The target was transcription elongation factor 1 homolog from Pentapetalae.

Target sequence: MGKRKSRAKPAPKKRMDKLDSFFSCPFCNHGSSVECRIDMKNMIGEAICRICQESFSTTVTALTEPIDIYSEWIDECERVNNLEDYGD

Starting binder sequence: PSPMERKRMLMKYFEEFAEKTVERLARERGMPPEDAEIVKNNMRVVVEELVKMHSPEELERDVKKFERILEEMAEKFVRLILKRRAKNQ

Co-folded model of the target and the binder:
């Protein structure tokens, strides 16, 4: 059985994370500017605005989808905003 | 209906659901119409990505799950935009 073609799983799994997942940026408010990426090798998800370059990263699981990363980023933005109000 | 037609119908359903959710939140929180339009546009993108990334079967089976996701996201956008407008964005 040793004819495994390398680790075929690494590469092209439809690039689900590459289906042009476009979300609106919570900082610059440009629509369709945020791309979410999932690195299954390191189990890291990232979101980055291609316009203002603000970014977010978090750990992920095999079940994580791009929307989950984006939702966590929006949660973080809200949390930071609330801390700013508190700190004033 | 074909898979493509089912996705188109699901897209329309969730877009309308998100739009109605934003309109309700905007009324409840006194959001100006121009800000509500921003949130609606953001939600349209969210719906498009959700429908694109899931099969018609998943979307139909888990309608309440996706509705909850859309409601939570809309609430987040409304709070975020209202706060920034009030604070001199």
């Amino acid at each position: 059985m040793g004819k495994r073609k390398s680790r075929a799983k690494p590469a092209p799994k439809k690039r689900m994370d590459k289906l042009d997942s476009f979300f609106s940026c919570p900082f610059c408010n440009h629509g369709s500017s945020v791309e979410c990426r999932i690195d299954m090798k390191n189990m890291i998800g990232e979101a980055i605005c291609r316009i203002c370059q603000e970014s977010f990263s978090t750990t992920v699981t095999a079940l994580t989808e791009p929307i989950d990363i984006y939702s966590e980023w929006i949660d973080e933005c809200e949390r930071v905003n609330n801390l700013e109000d508190y700190g004033d | 209906p074909s898979p493509m037609e089912r996705k188109r119908m699901l897209m329309k359903y969730f877009e309308e659901f998100a739009e109605k959710t934003v309109e309700r939140l905007a009324r409840e929180r006194g959001m100006p119409p121009e800000d509500a339009e921003i949130v609606k546009n953001n939600m349209r993108v969210v719906v498009e990505e959700l429908v694109k990334m899931h099969s018609p079967e998943e979307l139909e089976r888990d309608v309440k799950k996706f509705e909850r996701i859309l409601e939570e996201m809309a609430e987040k956008f409304v709070r975020l935009i209202l706060k920034r407008r009030a604070k001199n964005q």

All structures and effects described here were computed rather than measured, by predicting each complex and assessing its interface.

## Step 1: E49→R/K76→D/F77→W/K83→L

In the starting binder, E49 touched target S21 and F23, and F77 rested against target Y70, while K76 and K83 formed salt bridges with target D75 and D85. Replacing all four was predicted to weaken binding, and the starting design remained the current lead. The variant could not be placed reliably. Putting an aspartate near target D75 plausibly caused repulsion, although no mutation was tested alone.

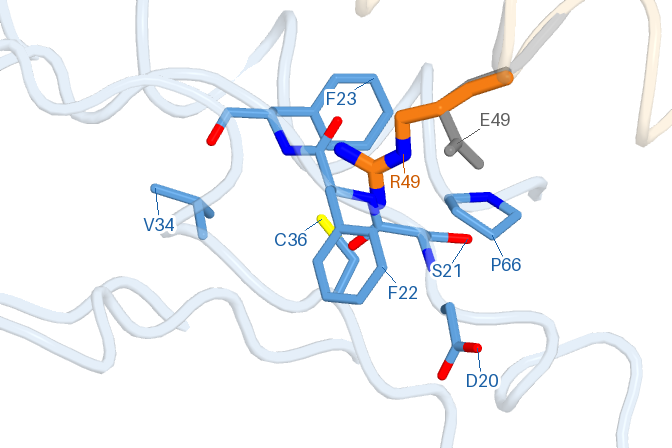
Binder E49→R overlaid on the earlier pose near target S21 and F23, with the old side chain gray, the new one orange and target residues blue. Each close-up shows one of several predicted models, with close polar atoms joined by dashes; some don't hold up in repeat predictions, and the text doesn't count them.

## Step 2: E49→M/M73→F/K83→L/R84→L

Binder E49 and K83 were mutated again, together with M73, which lay against target I67, Y70 and S71, and R84, which hydrogen-bonded to the backbone of target P26. Predicted affinity was lower, and the mutations were dropped. No dependable pose emerged, but exchanging three charged side chains for hydrophobic ones may have sacrificed useful polar contacts.

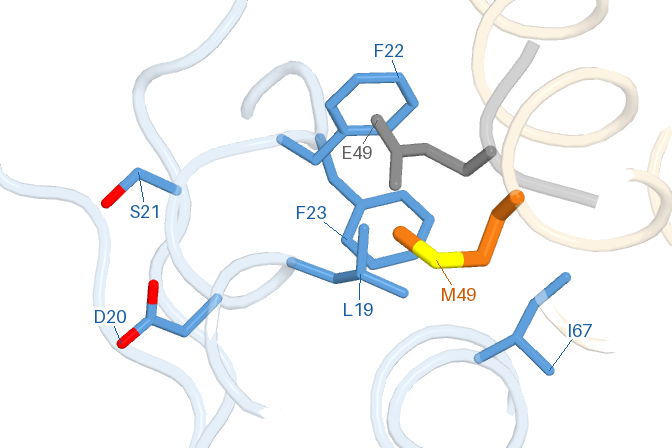
Binder E49→M beside target S21, F23 and I67.

## Step 3: I38→Q/N42→M/M53→H/F77→L

On binder helix 2, I38 had no stable partner, N42 hydrogen-bonded to target S24, and M53 touched target L19. On helix 4, F77 met target Y70. The combination was predicted to strengthen binding and became the current lead.

Binder Q38 and H53 now hydrogen-bonded to target N29 and S21, respectively. M42 lay against target S24 and P26, and L77 against target I74. Polar anchors at well-separated points on helix 2 may have outweighed the lost bond to S24, though no single mutation could be credited.

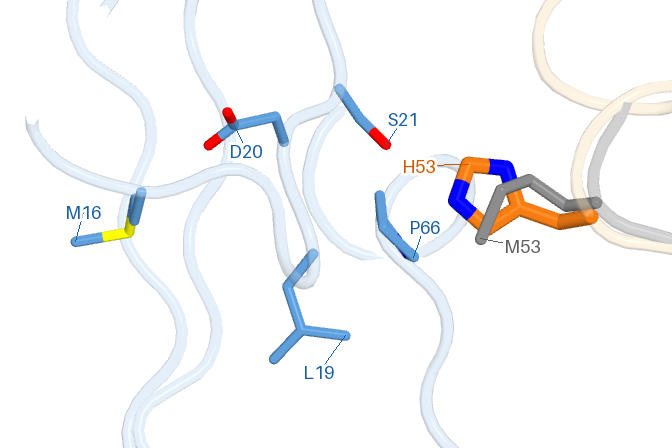
Binder M53→H near target L19, D20 and S21.

## Step 4: K76→Q/R79→K/L80→F/K87→R

Along binder helix 4, K76, R79 and K87 formed salt bridges with target D75, E78 and E84, while L80 nestled against target P26, I74 and C77. By the model, the variant was far less likely to bind, so the step 3 design was kept. With no trustworthy placement, the cause was uncertain. Lost charge at position 76 and added bulk at 80 were both candidates.

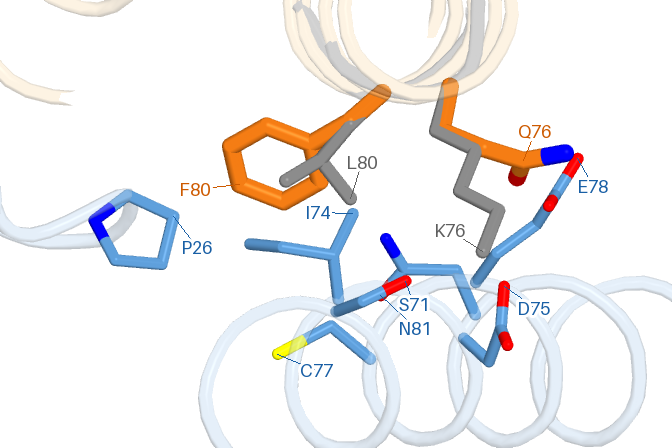
Binder L80→F/K76→Q overlaid on the earlier pose near target P26, I74, D75 and C77.

## Step 5: K76→L

Binder K76, which paired with target D75 and hydrogen-bonded to target S71, was replaced on its own. Predicted affinity fell sharply, and the lysine was retained. The model no longer settled on a binding arrangement. Leucine offers neither a charge nor a side-chain hydrogen bond, which suggested that the lysine's amino group mattered greatly opposite this acidic target helix.

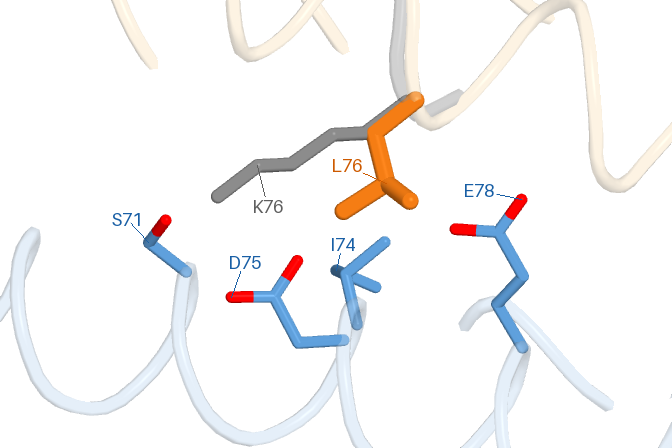
Binder K76→L overlaid on the earlier pose beside target S71, I74, D75 and E78.

## Step 6: V46→I/K76→H/L80→Y/K83→H

Binder V46 touched target I67, K76 and K83 paired with target D75 and D85, and L80 sat against target P26, I74 and C77. These mutations were expected to hurt considerably and were not adopted. The pose was unresolved. Histidine is mostly uncharged at neutral pH and probably replaced the lysines poorly, while tyrosine may have crowded position 80.

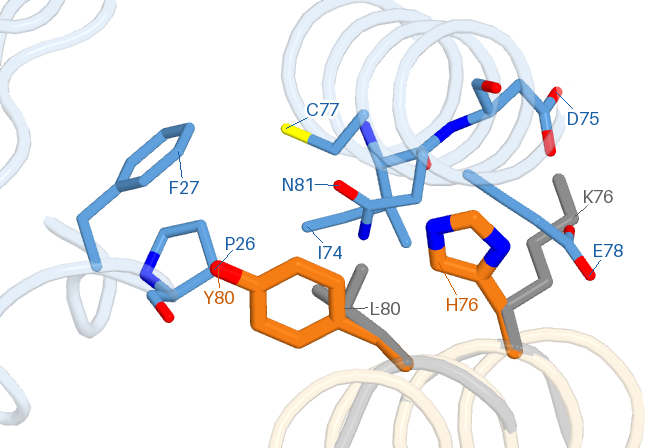
Binder L80→Y/K76→H overlaid on the earlier pose near target P26, F27, D75 and C77.

## Step 7: Q38→I/E49→Q/L80→R/R84→H

Three of these binder residues made hydrogen bonds: Q38 to target N29, E49 to target S21, and R84 to target N29 and the P26 backbone. The fourth, L80, contacted target P26, I74 and C77. Binding was predicted to be much weaker, leaving the current lead unchanged. No new contacts could be assigned, but the variant may have lost its hold on the target's P26–N29 loop.

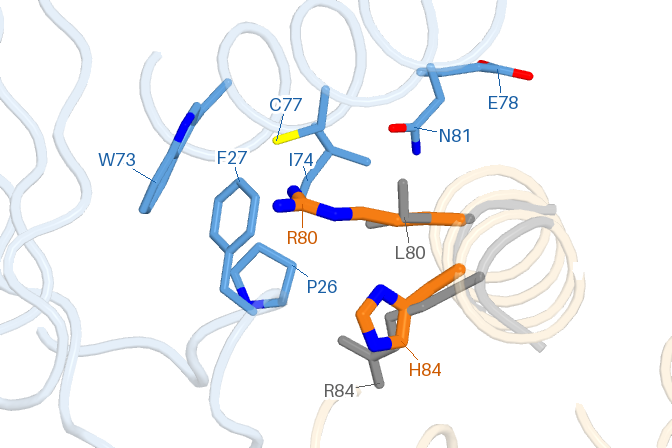
Binder L80→R/R84→H overlaid on the earlier pose near target P26, F27 and C77.

## Step 8: M42→Q/L77→Q/R79→K/K83→R

Binder M42 leaned on target S24 and P26, and L77 on target I74, while R79 and K83 paired with target E78 and D85. The variant had far lower predicted affinity and was set aside. Its position on the target was uncertain. Because both basic substitutions preserved charge, placing polar glutamine against hydrophobic I74 was one reasonable suspect, though the altered shapes of the basic residues could also have mattered.

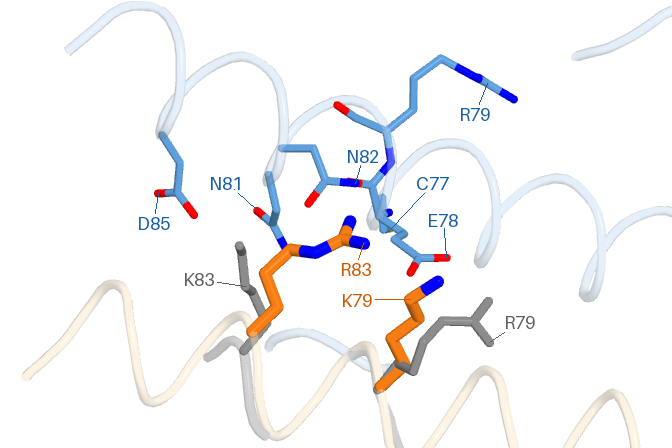
Binder K83→R/R79→K overlaid on the earlier pose beside target E78, N82 and D85.

## Step 9: Q38→N/M42→N/H53→R/H54→E

Binder Q38, H53 and the loop residue H54 hydrogen-bonded to target N29, S21 and E65, respectively, and M42 touched target S24 and P26. Together the mutations were expected to help, and this variant became the current lead.

The binder shifted on the target. N38 bonded to the backbone of target N29, and the restored N42 bonded to target Y70 and the S24 backbone while touching F23. R53 lay against target E65 and formed a salt bridge with D68, whereas binder E54 had no lasting contact. Elsewhere, the backbone of binder D35 gained a bond to target N29, and K76 lost its bond to target S71. The short asparagines may have suited the loop's backbone, but their effect could not be separated from the other changes.

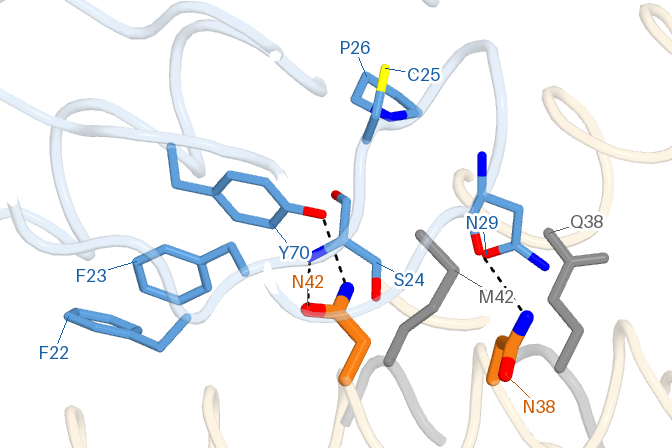
Binder M42→N/Q38→N near target F23, S24, N29 and Y70.

## Step 10: D35→F/V45→A/E49→T/K76→R

Binder D35 reached target N29 through its backbone, V45 touched target F22 and F23, E49 touched target F23 and I67, and K76 paired with target D75. Mutating them was predicted to weaken binding greatly, so the step 9 design stood. The complex was poorly defined. Smaller residues at 45 and 49 may have lost packing around F23, outweighing any relief of repulsion between binder E49 and target E65.

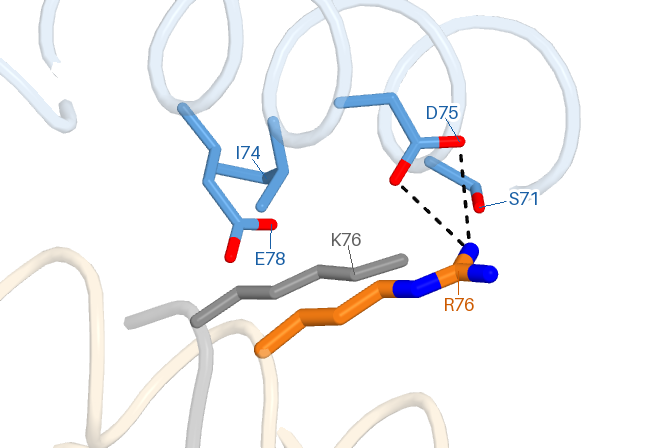
Binder K76→R beside target S71, I74, D75 and E78.

## Step 11: K83→L

Binder K83 lay along target N81 and formed a salt bridge with target D85. Leucine lowered predicted affinity and was not carried forward. It kept the N81 contact but lost the salt bridge. Other contacts rearranged, with binder K76 regaining its bond to target S71 and binder D35 losing its backbone bond to target N29. The simplest reading was that packing alone could not replace the charge.

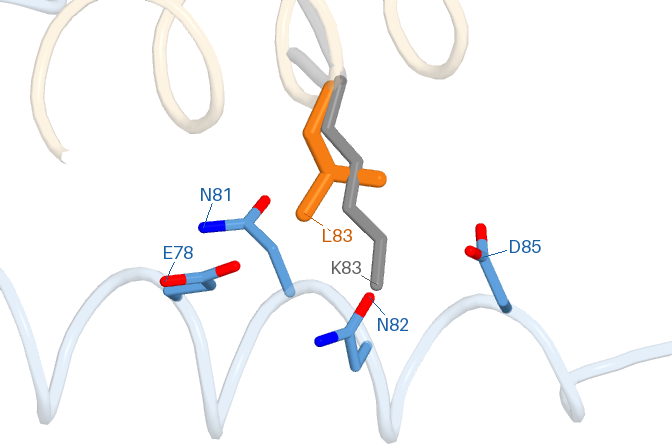
Binder K83→L near target N81 and D85, with the old binder overlaid on the new pose.

## Step 12: N38→Y/V46→L/L80→F/K83→R

Binder N38 bonded to the target N29 backbone, V46 met target F23 and I67, L80 touched target C77, and K83 paired with target D85. The model made this variant much less likely to bind, and it was discarded. It yielded no credible pose. Every replacement was larger than the original, so crowding was a plausible cause.

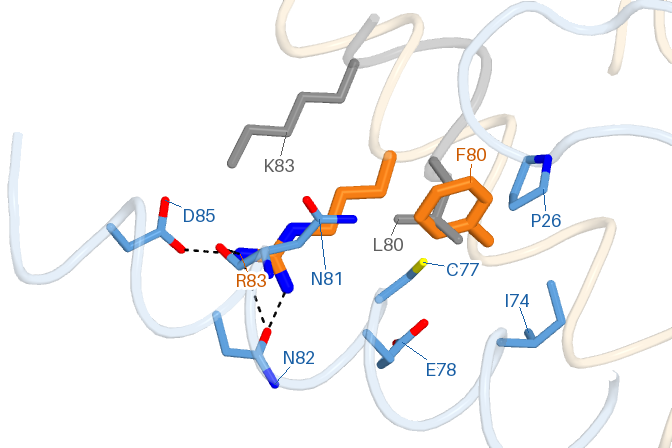
Binder L80→F/K83→R near target P26, C77, N81 and D85.

## Step 13: R53→H

Binder R53 contacted target E65 and formed a salt bridge with target D68. Returning it to histidine left predicted affinity essentially unchanged, and the current lead kept arginine. H53 only grazed E65. The salt bridge therefore seemed to contribute little, making arginine an unlikely sole source of the gain in step 9.

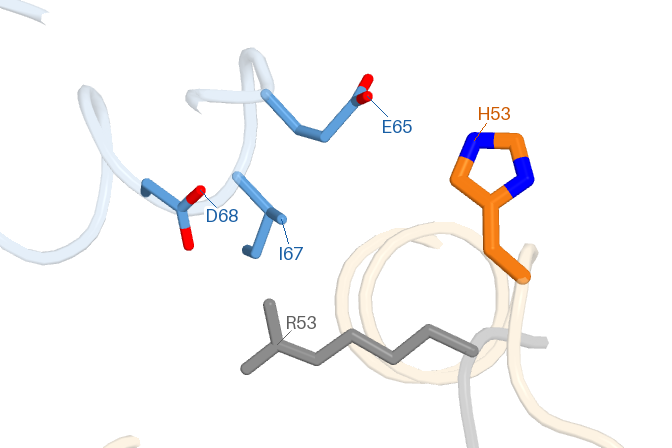
Binder R53→H beside target E65, I67 and D68.

## Step 14: R53→M/L77→I/L80→F/R84→A

Binder R53 paired with target D68, L77 and L80 touched target I74 and C77, and R84 lay against target F27 and bonded to its backbone. The set was expected to hurt binding severely and was rejected. The model could not position the binder with confidence. Every variant with a larger residue at 80 had now fared badly, suggesting limited room, although each carried other mutations too.

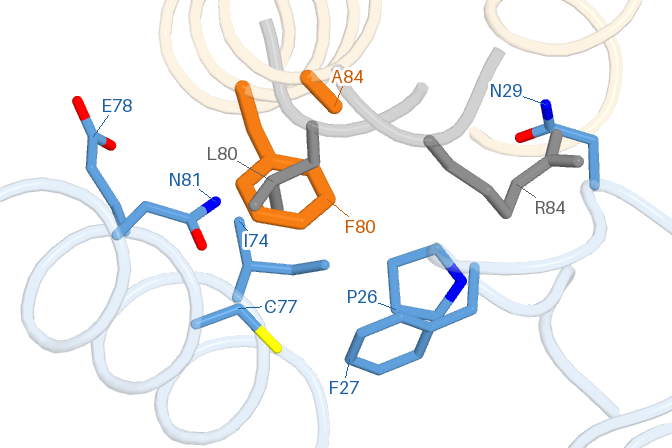
Binder L80→F/R84→A near target P26, F27, N29 and C77.

## Step 15: L80→S

Binder L80, in contact with target C77, was changed alone to serine. This was predicted to strengthen binding, and the variant became the current lead.

S80 hydrogen-bonded to the backbone of target P26. Binder L77 gained contact with that proline, L50 reached target I67, and R79 bonded to target N82. In exchange, R53 lost its packing against target E65, and R84 its bond to the target F27 backbone. A small hydroxyl-bearing side chain probably fitted better beside the target loop while supplying a hydrogen bond that leucine could not.

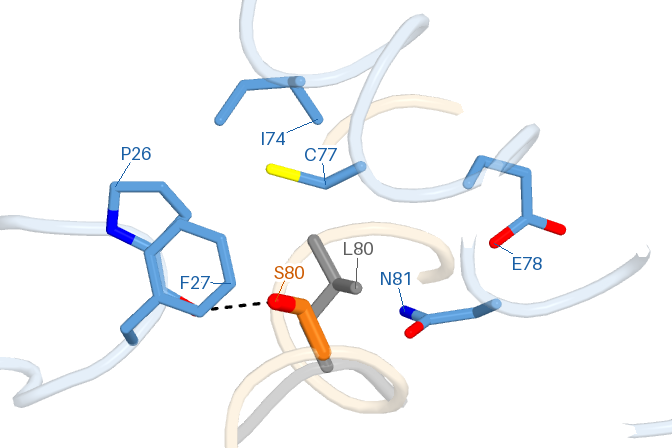
Binder L80→S near target P26, F27, I74 and C77.

## Step 16: E49→D/L50→A/I81→L/K87→R

Binder E49 rested on target F23 and I67, L50 on target I67, and I81 on target N29, while K87 paired with target E84. Predicted affinity was far lower, and the current lead was retained. No reliable arrangement was found. Shortening the side chains at 49 and 50 may have removed packing around I67, though the other two mutations could not be ruled out.

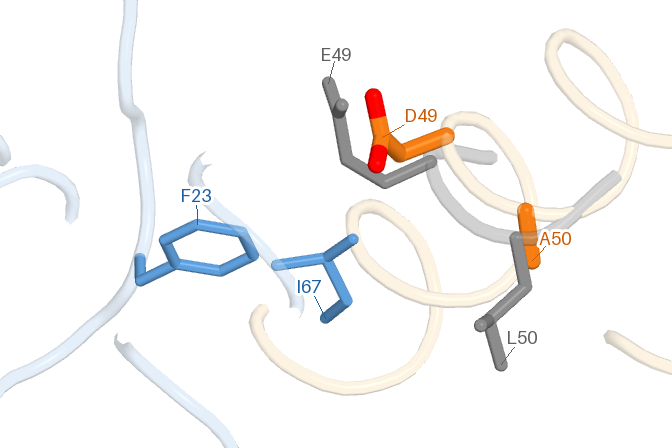
Binder E49→D/L50→A overlaid on the earlier pose beside target F23 and I67.

## What the predictions favored

The best design came from step 15 and was predicted to bind far more strongly than the start, with a confidently modelled interface. Its net mutations were I38→N/M53→R/H54→E/F77→L/L80→S.

Final binder sequence: PSPMERKRMLMKYFEEFAEKTVERLARERGMPPEDAENVKNNMRVVVEELVKRESPEELERDVKKFERILEEMAEKLVRSILKRRAKNQ

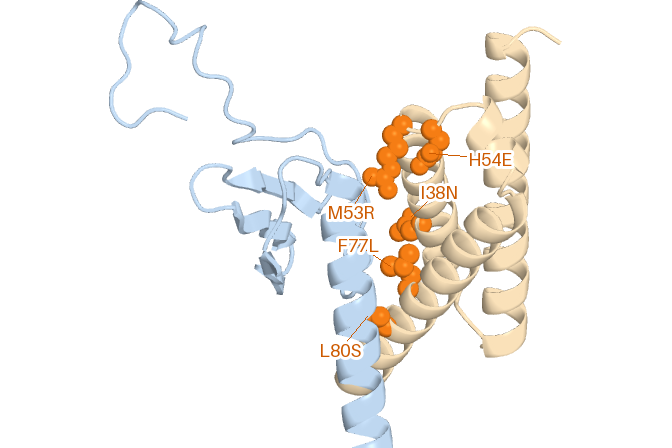
The final complex, with the target pale blue, the binder pale orange and side chains that differ from the start shown as orange spheres.

On binder helix 4, the predictions favored positive charges at 76, 79, 83 and 87, facing target D75, E78, E84 and D85. Single mutations supported the lysines at 76 and 83, especially 76. Between them, a small polar serine was preferred at 80, bonding to the target P26 backbone, with L77 alongside covering target P26 and I74.

On binder helix 2, the favored design placed asparagines at 38 and 42 against the backbone of the target loop. V45, V46, E49 and L50 covered the hydrophobic patch formed by target F22, F23 and I67. These preferences were less certain because they rested on combined mutations. Position 53 accepted arginine or histidine about equally.

The clearest change to avoid was replacing binder K76 or K83 with a hydrophobic residue. More tentatively, the predictions also disfavored bulky side chains at 80 and shorter ones over the target's hydrophobic patch.